# Minibinder mutations against the transcription repressor NadR

The target was the transcription repressor NadR from Bacillota.

Target sequence: MDAAHRRKTITHILEEAKAPVSAAALAREFSVSRQIIVGDVALLRAAGLDIAATPRGYVLPKETTGLVRTVACVHPGEAMARELEIMVDQGCQVMDVVVEHPVYGQLTGQLRLASRYDVQEFVRLVSQRKAKPLSDLTGGVHLHTLRCPDEDSYRRVLAGLKAEGFLYPGE

Starting binder: DDDYDFSGWTDDEKDYFFTMLTDFLADVIRLYIRGGISERELERVVRRFARISERLGDGDDFDVEKFLKELFEIFRRQ

Folding the sequences together gives this model.
Amino acid sequence: MDAAHRRKTITHILEEAKAPVSAAALAREFSVSRQIIVGDVALLRAAGLDIAATPRGYVLPKETTGLVRTVACVHPGEAMARELEIMVDQGCQVMDVVVEHPVYGQLTGQLRLASRYDVQEFVRLVSQRKAKPLSDLTGGVHLHTLRCPDEDSYRRVLAGLKAEGFLYPGE
Amino acid sequence: DDDYDFSGWTDDEKDYFFTMLTDFLADVIRLYIRGGISERELERVVRRFARISERLGDGDDFDVEKFLKELFEIFRRQ
Repeated sequence: MDAAHRRKTITHILEEAKAPVSAAALAREFSVSRQIIVGDVALLRAAGLDIAATPRGYVLPKETTGLVRTVACVHPGEAMARELEIMVDQGCQVMDVVVEHPVYGQLTGQLRLASRYDVQEFVRLVSQRKAKPLSDLTGGVHLHTLRCPDEDSYRRVLAGLKAEGFLYPGE
Repeated sequence: DDDYDFSGWTDDEKDYFFTMLTDFLADVIRLYIRGGISERELERVVRRFARISERLGDGDDFDVEKFLKELFEIFRRQ
């Protein structure tokens, strides 16, 4: 199977999936390494396919509704779970994290966290200390894109972040 | 910035790491497409991705030159 055909098949698999599909699962499907799958998905995303690379695997999101908002946060690394819980507890989905890289500019990590369960699984993966790149991403001011049910939900997130001292700039 | 010690990593930890690399690689490719970095800068990132991935021990089937060729074929304007 050539690479172009493999990428078309990956697209079909993700379109039909009811849950995130791991890089390992795709690697097994095509008898390739995970780095081959990473390259394929990166090319598909760059070509405009809205694949989310979440800690739980790859997702092609369905039609989305709600209010899209951005928040700027700053906190010590150990506060990451609390920050994310504030957001999901108000019914907002944490879509991503955006950090500034000195060479590459803004870099985006897709999260797609919608519940405390999602946050706990993400934090568990990060806290295994071997996920050093995410730790490096939380070293300063960072942004999250939120999808909230309404403006009141977003306002409650801002209030909660402010109350904990996580909102940037500190007010 | 690439001195990761992967000894003792679980399959779940490796899978998470590879998933995160997808976001990074996709973002850098997007920067290249938009003219925000040069072809040389993009190549440097792809080679770094390949080195990190190889140290994870998941296999050695990723060909940087083939990947870059496919990338340029997909996104090069005529």

All structures and binding outcomes here were predicted computationally, not measured.

## Trial 1: Phe17Leu and Leu71Met

The Phe17Leu and Leu71Met substitutions reduced predicted affinity relative to the starting design, which remained the incumbent. Position 17, in the binder's first helix, had no steady target contact with either side chain. In the third helix, Met71 lay against target Leu43 just as Leu71 had. These contacts did not explain the loss or show which mutation caused it.

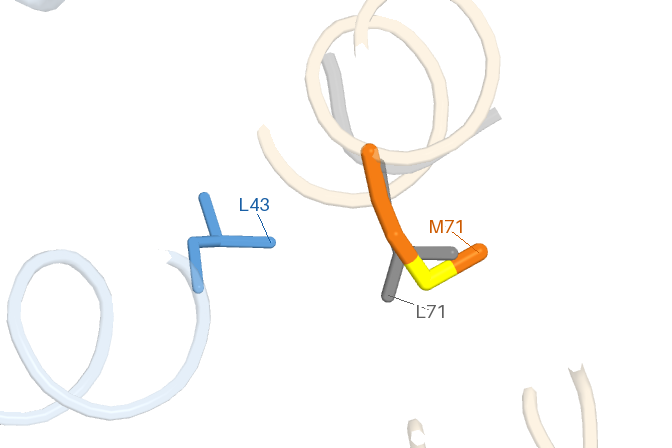
Leu71Met beside target Leu43, with the old side chain in gray, the new one in orange and target residues in blue. Only one of the repeated predictions is pictured each time, with dashes for its possible hydrogen bonds; the text counts only contacts that most of the models share.

## Trial 2: Asp2Glu and Ala26Met

Together, Asp2Glu and Ala26Met produced much tighter predicted binding, and this design became the incumbent. In the first helix, Ala26 had touched target Ala42 and Arg45, whereas Met26 covered Ala42 and Ala46. A long, flexible hydrophobic side chain plausibly suits the shallow surface that alanines offer. The pose also shifted, bringing binder Trp9 against target Leu125. Position 2, in the N-terminal loop, made no steady contact before or after, but the pairing left the credit unassigned.

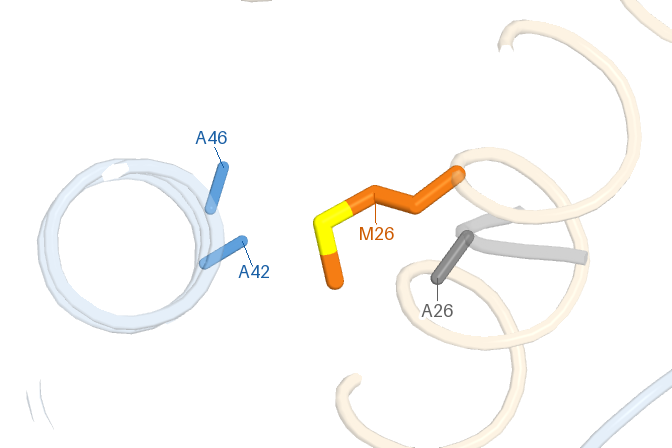
Ala26Met with target Ala42 and Ala46, the old binder overlaid on the new pose.

## Trial 3: Asp61Thr

The Asp61Thr change did not appreciably alter the binder's predicted affinity and was not kept. From its loop, Asp61 had hydrogen-bonded to the backbone and side chain of target Ser33 and rested against Ile36. Thr61 held none of these contacts. The bonds may have been worth little in competition with water, or new packing by binder Asp15 and Phe24 may have compensated.

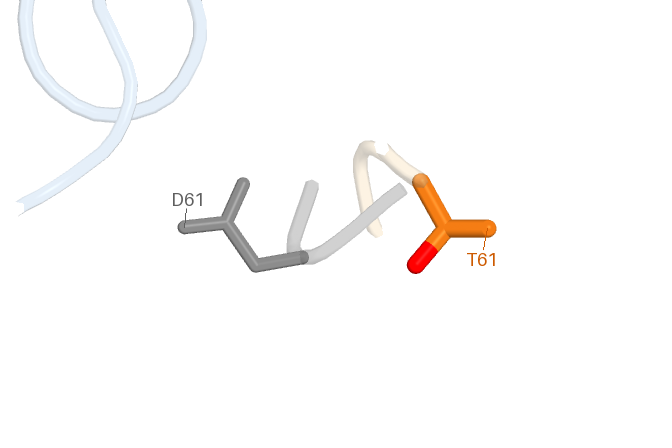
Asp61Thr, with the old binder overlaid on the new pose and no target residue near enough to draw.

## Trial 4: Glu70Asp

With Glu70Asp, the modelled interaction was essentially undisturbed, so the incumbent stayed. Glu70, in the third helix, had formed a salt bridge with target Arg7 and touched Leu43. The shorter aspartate kept only the Leu43 contact, suggesting that the bridge contributed little.

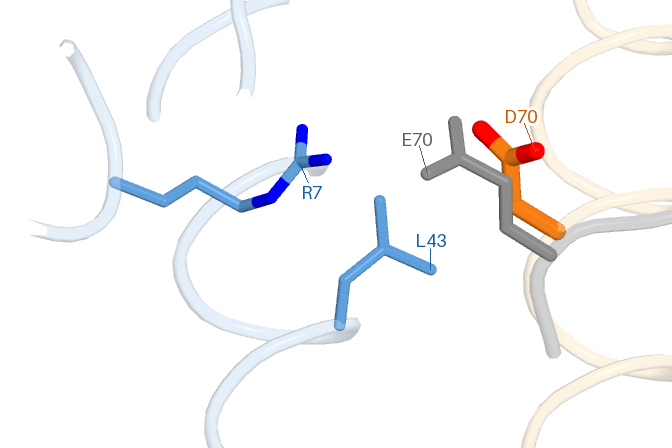
Glu70Asp with target Arg7 and Leu43.

## Trial 5: Ser7Gln

Introducing Ser7Gln left the binder's predicted affinity about the same, and the mutation was dropped. Neither polar side chain at this loop position engaged the target steadily, so there was probably little to gain or lose.

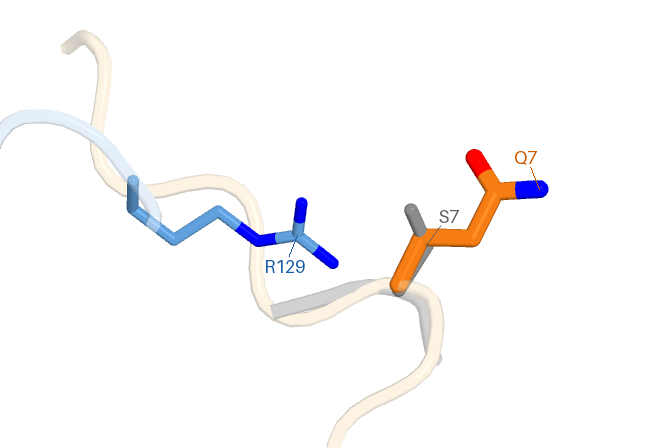
Ser7Gln near target Arg129.

## Trial 6: Leu56Tyr

The Leu56Tyr substitution was roughly neutral for predicted affinity and did not displace the incumbent. Leu56, in the second helix, had only grazed target Gln35, while the larger tyrosine settled against it. However, binder Phe18 lost its own Gln35 contact and Met26 lost target Ala42, so the ring may simply have traded one patch of packing for another.

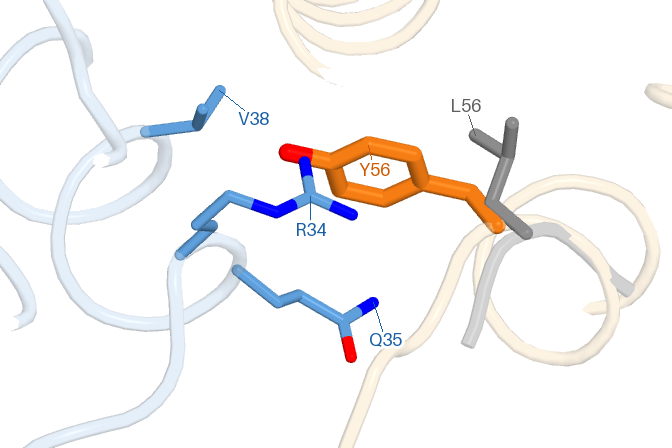
Leu56Tyr with target Arg34, Gln35 and Val38.

## Trial 7: Thr19Ser

What Thr19Ser produced was practically unaltered predicted binding, and threonine was retained. Thr19, in the first helix, had both hydrogen-bonded to and packed against target Tyr58. Serine preserved the hydrogen bond but not the packing, so threonine's methyl group appeared dispensable.

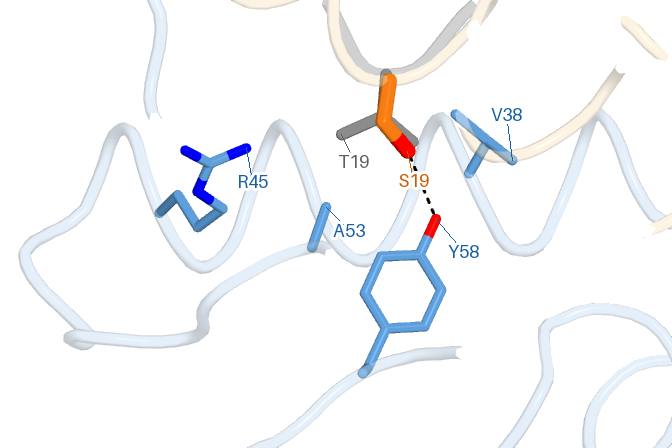
Thr19Ser with target Val38, Arg45, Ala53 and Tyr58.

## Trial 8: Met26Gln and Asp61Glu

The combined Met26Gln and Asp61Glu changes made little difference to predicted affinity, and neither was kept. Gln26 exchanged methionine's packing on target Ala42 and Ala46 for a hydrogen bond to the Ala42 backbone. Glu61 still touched target Ser33 and Ile36 and bonded to the Ser33 backbone, but no longer to its side chain. Unless the two effects cancelled, position 26 accepted a long polar residue as well as a hydrophobic one.

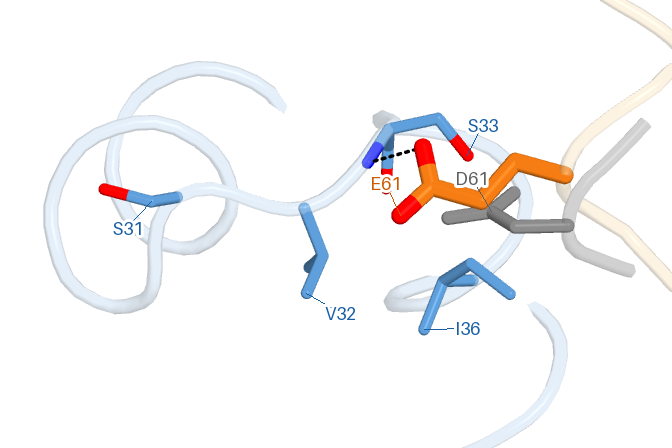
Asp61Glu with target Ser31, Val32, Ser33 and Ile36.

## Trial 9: Met20Gln

Met20Gln reinforced the modelled interaction, giving a new incumbent that also carried Glu2 and Met26. Met20, in the first helix, had leaned on target Phe122, whereas Gln20 only brushed Gln110, Lys132, Pro133 and Leu134. Meanwhile, binder Glu13 gained a salt bridge to target Lys130, and binder Phe17 came to rest on the same lysine. The benefit may therefore have been indirect, with glutamine letting the helix sit better against this basic loop of the target.

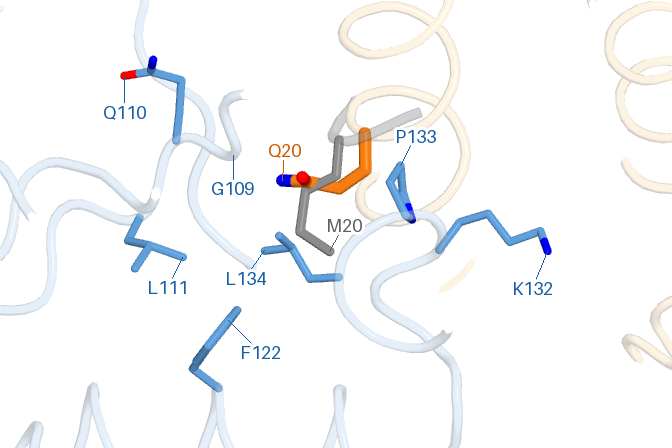
Met20Gln with surrounding target residues, including Gln110, Phe122, Lys132, Pro133 and Leu134.

## Trial 10: Trp9Tyr and Tyr16Ala

Introducing Trp9Tyr and Tyr16Ala sharply decreased predicted affinity, and both were discarded. The loop residue Trp9 had lain against target Lys130, which Tyr9 scarcely reached. In the first helix, Tyr16 had covered target Thr54, Pro55 and Leu125, but alanine managed only a glancing contact with Pro55. The pose moved, and binder Glu13 lost its salt bridge to target Arg124. Losing aromatic surface was the likely cause, though the two mutations' shares were unknown.

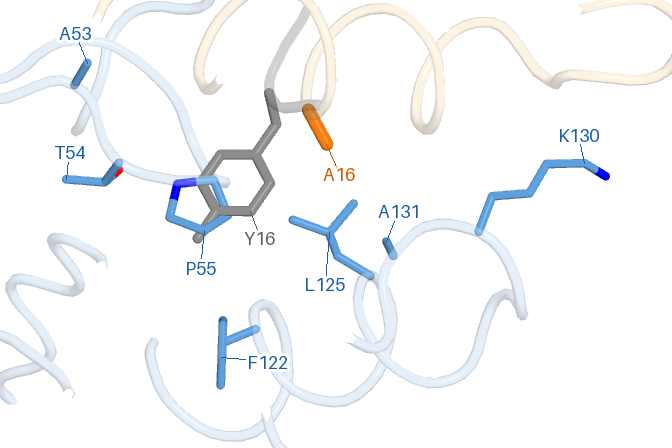
Tyr16Ala with surrounding target residues, including Thr54, Pro55 and Leu125.

## Trial 11: Asp27Asn and Glu70Gln

The Asp27Asn and Glu70Gln substitutions reduced predicted affinity, so the incumbent held. Asp27, in the first helix, had hydrogen-bonded to the backbone of target Thr108, while Asn27 only skimmed Leu107 and Thr108. Gln70 kept target Leu43 but lost the salt bridge to Arg7. Because that bridge had been expendable in trial 4, position 27 was the stronger suspect.

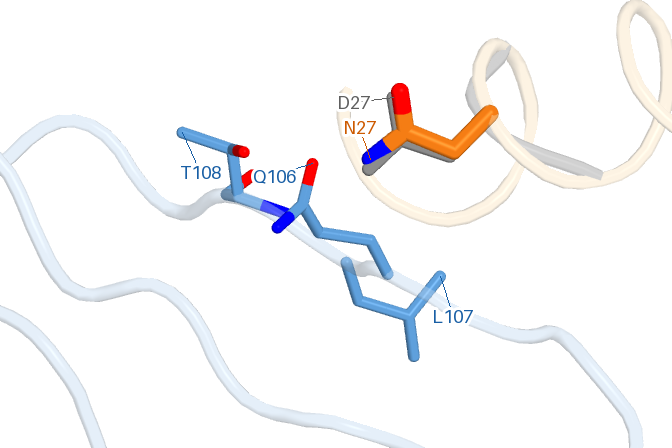
Asp27Asn with target Gln106, Leu107 and Thr108.

## Trial 12: Thr19Pro and Arg48Ala

Thr19Pro with Arg48Ala produced far weaker predicted binding, and neither was carried forward. Pro19 touched target Val38 and Ala53 but gave up the hydrogen bond to Tyr58 that both threonine and serine had made. Proline also lacks a backbone NH and tends to distort helices. Ala48, in the second helix, removed a positive charge close to target Lys132, which should if anything have eased repulsion. Proline was thus the likelier cause, although it was not tested alone.

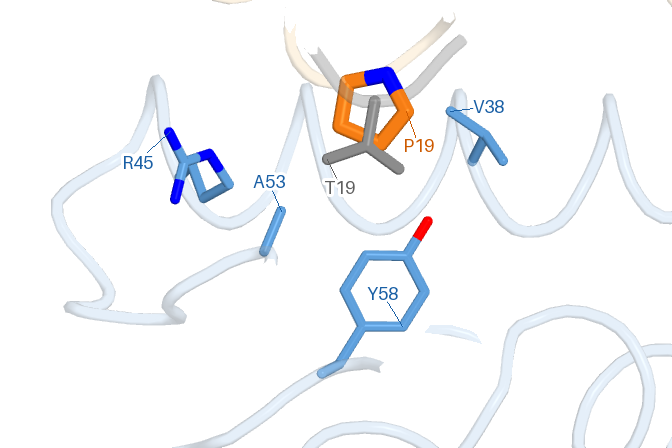
Thr19Pro with target Val38, Arg45, Ala53 and Tyr58.

## Trial 13: Asp27Asn

On its own, the Asp27Asn change decreased the binder's predicted affinity, and aspartate stayed. Asn27 rested against target Leu107, but the hydrogen bond to the Thr108 backbone was again missing. Binder Trp9 and Glu13 also lost their packing on target Lys130. A charged carboxylate generally accepts hydrogen bonds more strongly than a similarly sized amide, which could explain both this result and trial 11.

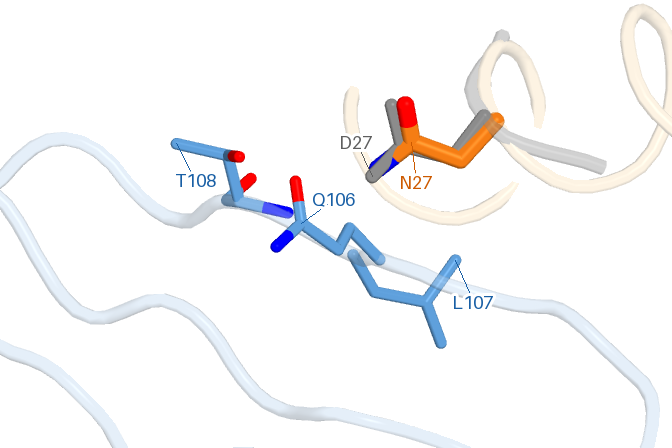
Asp27Asn as a single mutation, with target Gln106, Leu107 and Thr108.

## Trial 14: Asp12Phe and Asp61Arg

Asp12Phe and Asp61Arg severely undermined the modelled interaction, leaving the incumbent in place. Asp12, in the first helix, had been in marginal contact with target Ser22 and Pro55, and Asp61 had bonded to Ser33. The mutant could not be placed reliably on the target, so there were no new contacts to interpret. Since Thr61 had been tolerated, losing the Ser33 bonds was probably not enough. Added bulk at either site, or a less negative binder near target Arg34, might have been responsible.

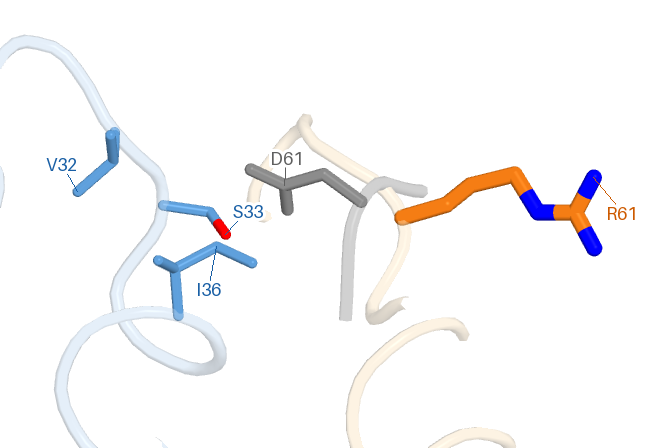
Asp61Arg with target Val32, Ser33 and Ile36.

## Trial 15: Ser53Leu

Introducing Ser53Leu decreased predicted affinity, and the mutation was set aside. Ser53, in the second helix, had hydrogen-bonded to target Gln35 through both its backbone and its side chain. Leu53 merely packed there, and a new bond from the backbone of binder Gly57 to Gln35 did not make up the difference. The glutamine's amide apparently preferred a small polar partner at this position.

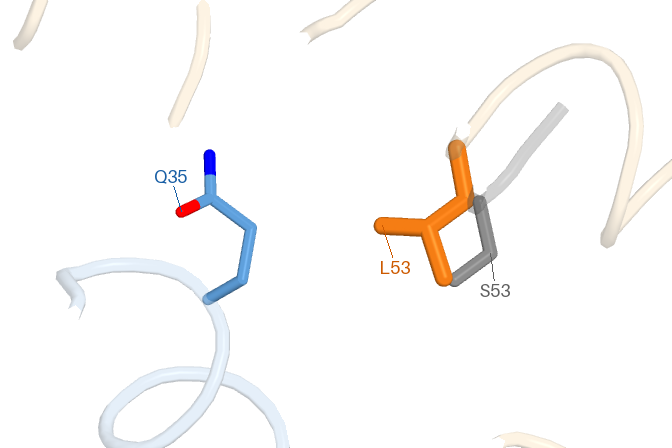
Ser53Leu with target Gln35.

## Trial 16: Tyr4Phe

The Tyr4Phe substitution reduced predicted affinity and was not adopted. Both rings reached from the N-terminal loop to pack against target Lys132, although binder Phe24 lost its contact with target Pro133. The hydroxyl seemed to matter, but the contacts did not show why.

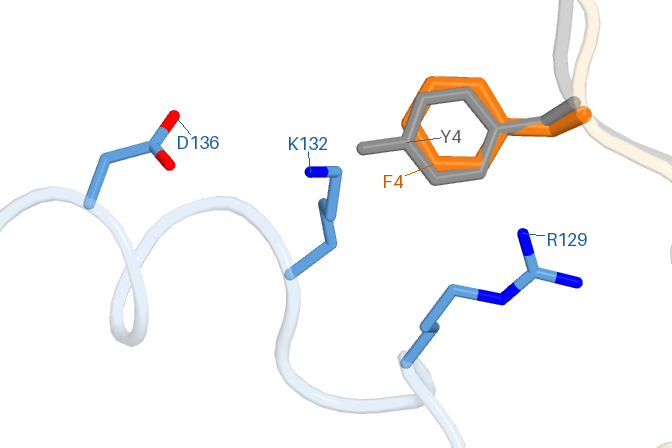
Tyr4Phe with target Arg129, Lys132 and Asp136.

## Trial 17: Glu2Ala

What Glu2Ala produced was weaker predicted binding, so glutamate stayed. Although Glu2 had lacked a steady contact when first introduced, in the incumbent it formed a salt bridge with target Arg129. Alanine made no lasting contact, suggesting that the acidic side chain had helped hold the N-terminal loop against the target.

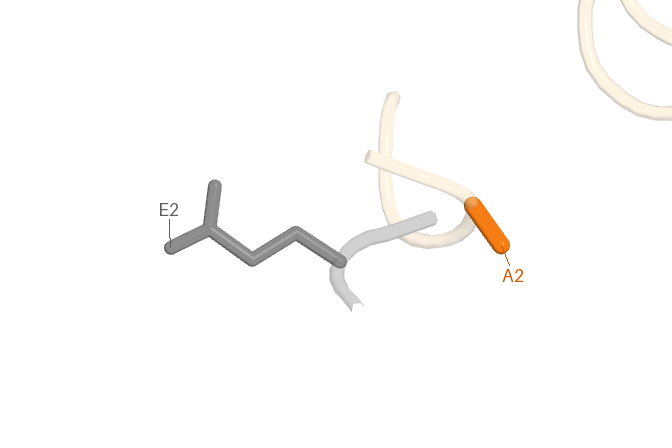
Glu2Ala, with the old binder overlaid on the new pose and no target residue near enough to draw.

## What the predictions favored against NadR

The best design was the incumbent from trial 9, carrying Asp2Glu, Met20Gln and Ala26Met. Its interface was modelled with confidence, and it was predicted to bind far better than the starting design.

Final binder: DEDYDFSGWTDDEKDYFFTQLTDFLMDVIRLYIRGGISERELERVVRRFARISERLGDGDDFDVEKFLKELFEIFRRQ

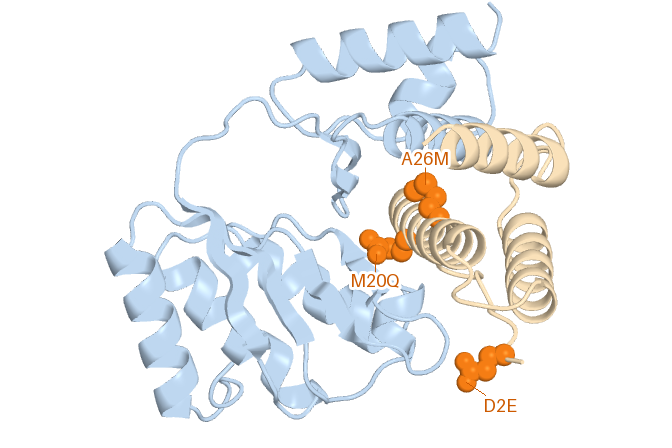
The final complex, with the target in pale blue, the binder in pale orange and side chains that differ from the start as orange spheres.

The binder's first helix carried much of the modelled interface. The predictions favored a long side chain at position 26, over target Ala42 and Ala46, though that gain came together with Asp2Glu. They preferred glutamine to methionine at position 20, and favored keeping Tyr4, Trp9 and Tyr16 against target Lys132, Lys130 and the Pro55/Leu125 patch, respectively, with the last two tested only jointly.

The favored polar partners were binder Asp27 for the target's Thr108 backbone, Ser53 for Gln35, threonine or serine at position 19 for Tyr58, and Glu2 for Arg129. Other binder acids paired with target Arg34, Arg45, Arg124 and Lys130, while binder Phe24 met target Tyr104 and the third helix covered Leu43, but these contacts were mostly untested. Binder positions 7, 56, 61 and 70 tolerated the single mutations tried.

The predictions argued against neutralizing binder Glu2 or Asp27, putting leucine in place of Ser53, or removing the Tyr4 hydroxyl. On the evidence of paired mutations, they also disfavored shrinking the aromatics at 9 and 16, placing proline in the first helix, and replacing the acids at 12 and 61 with bulky or positive residues.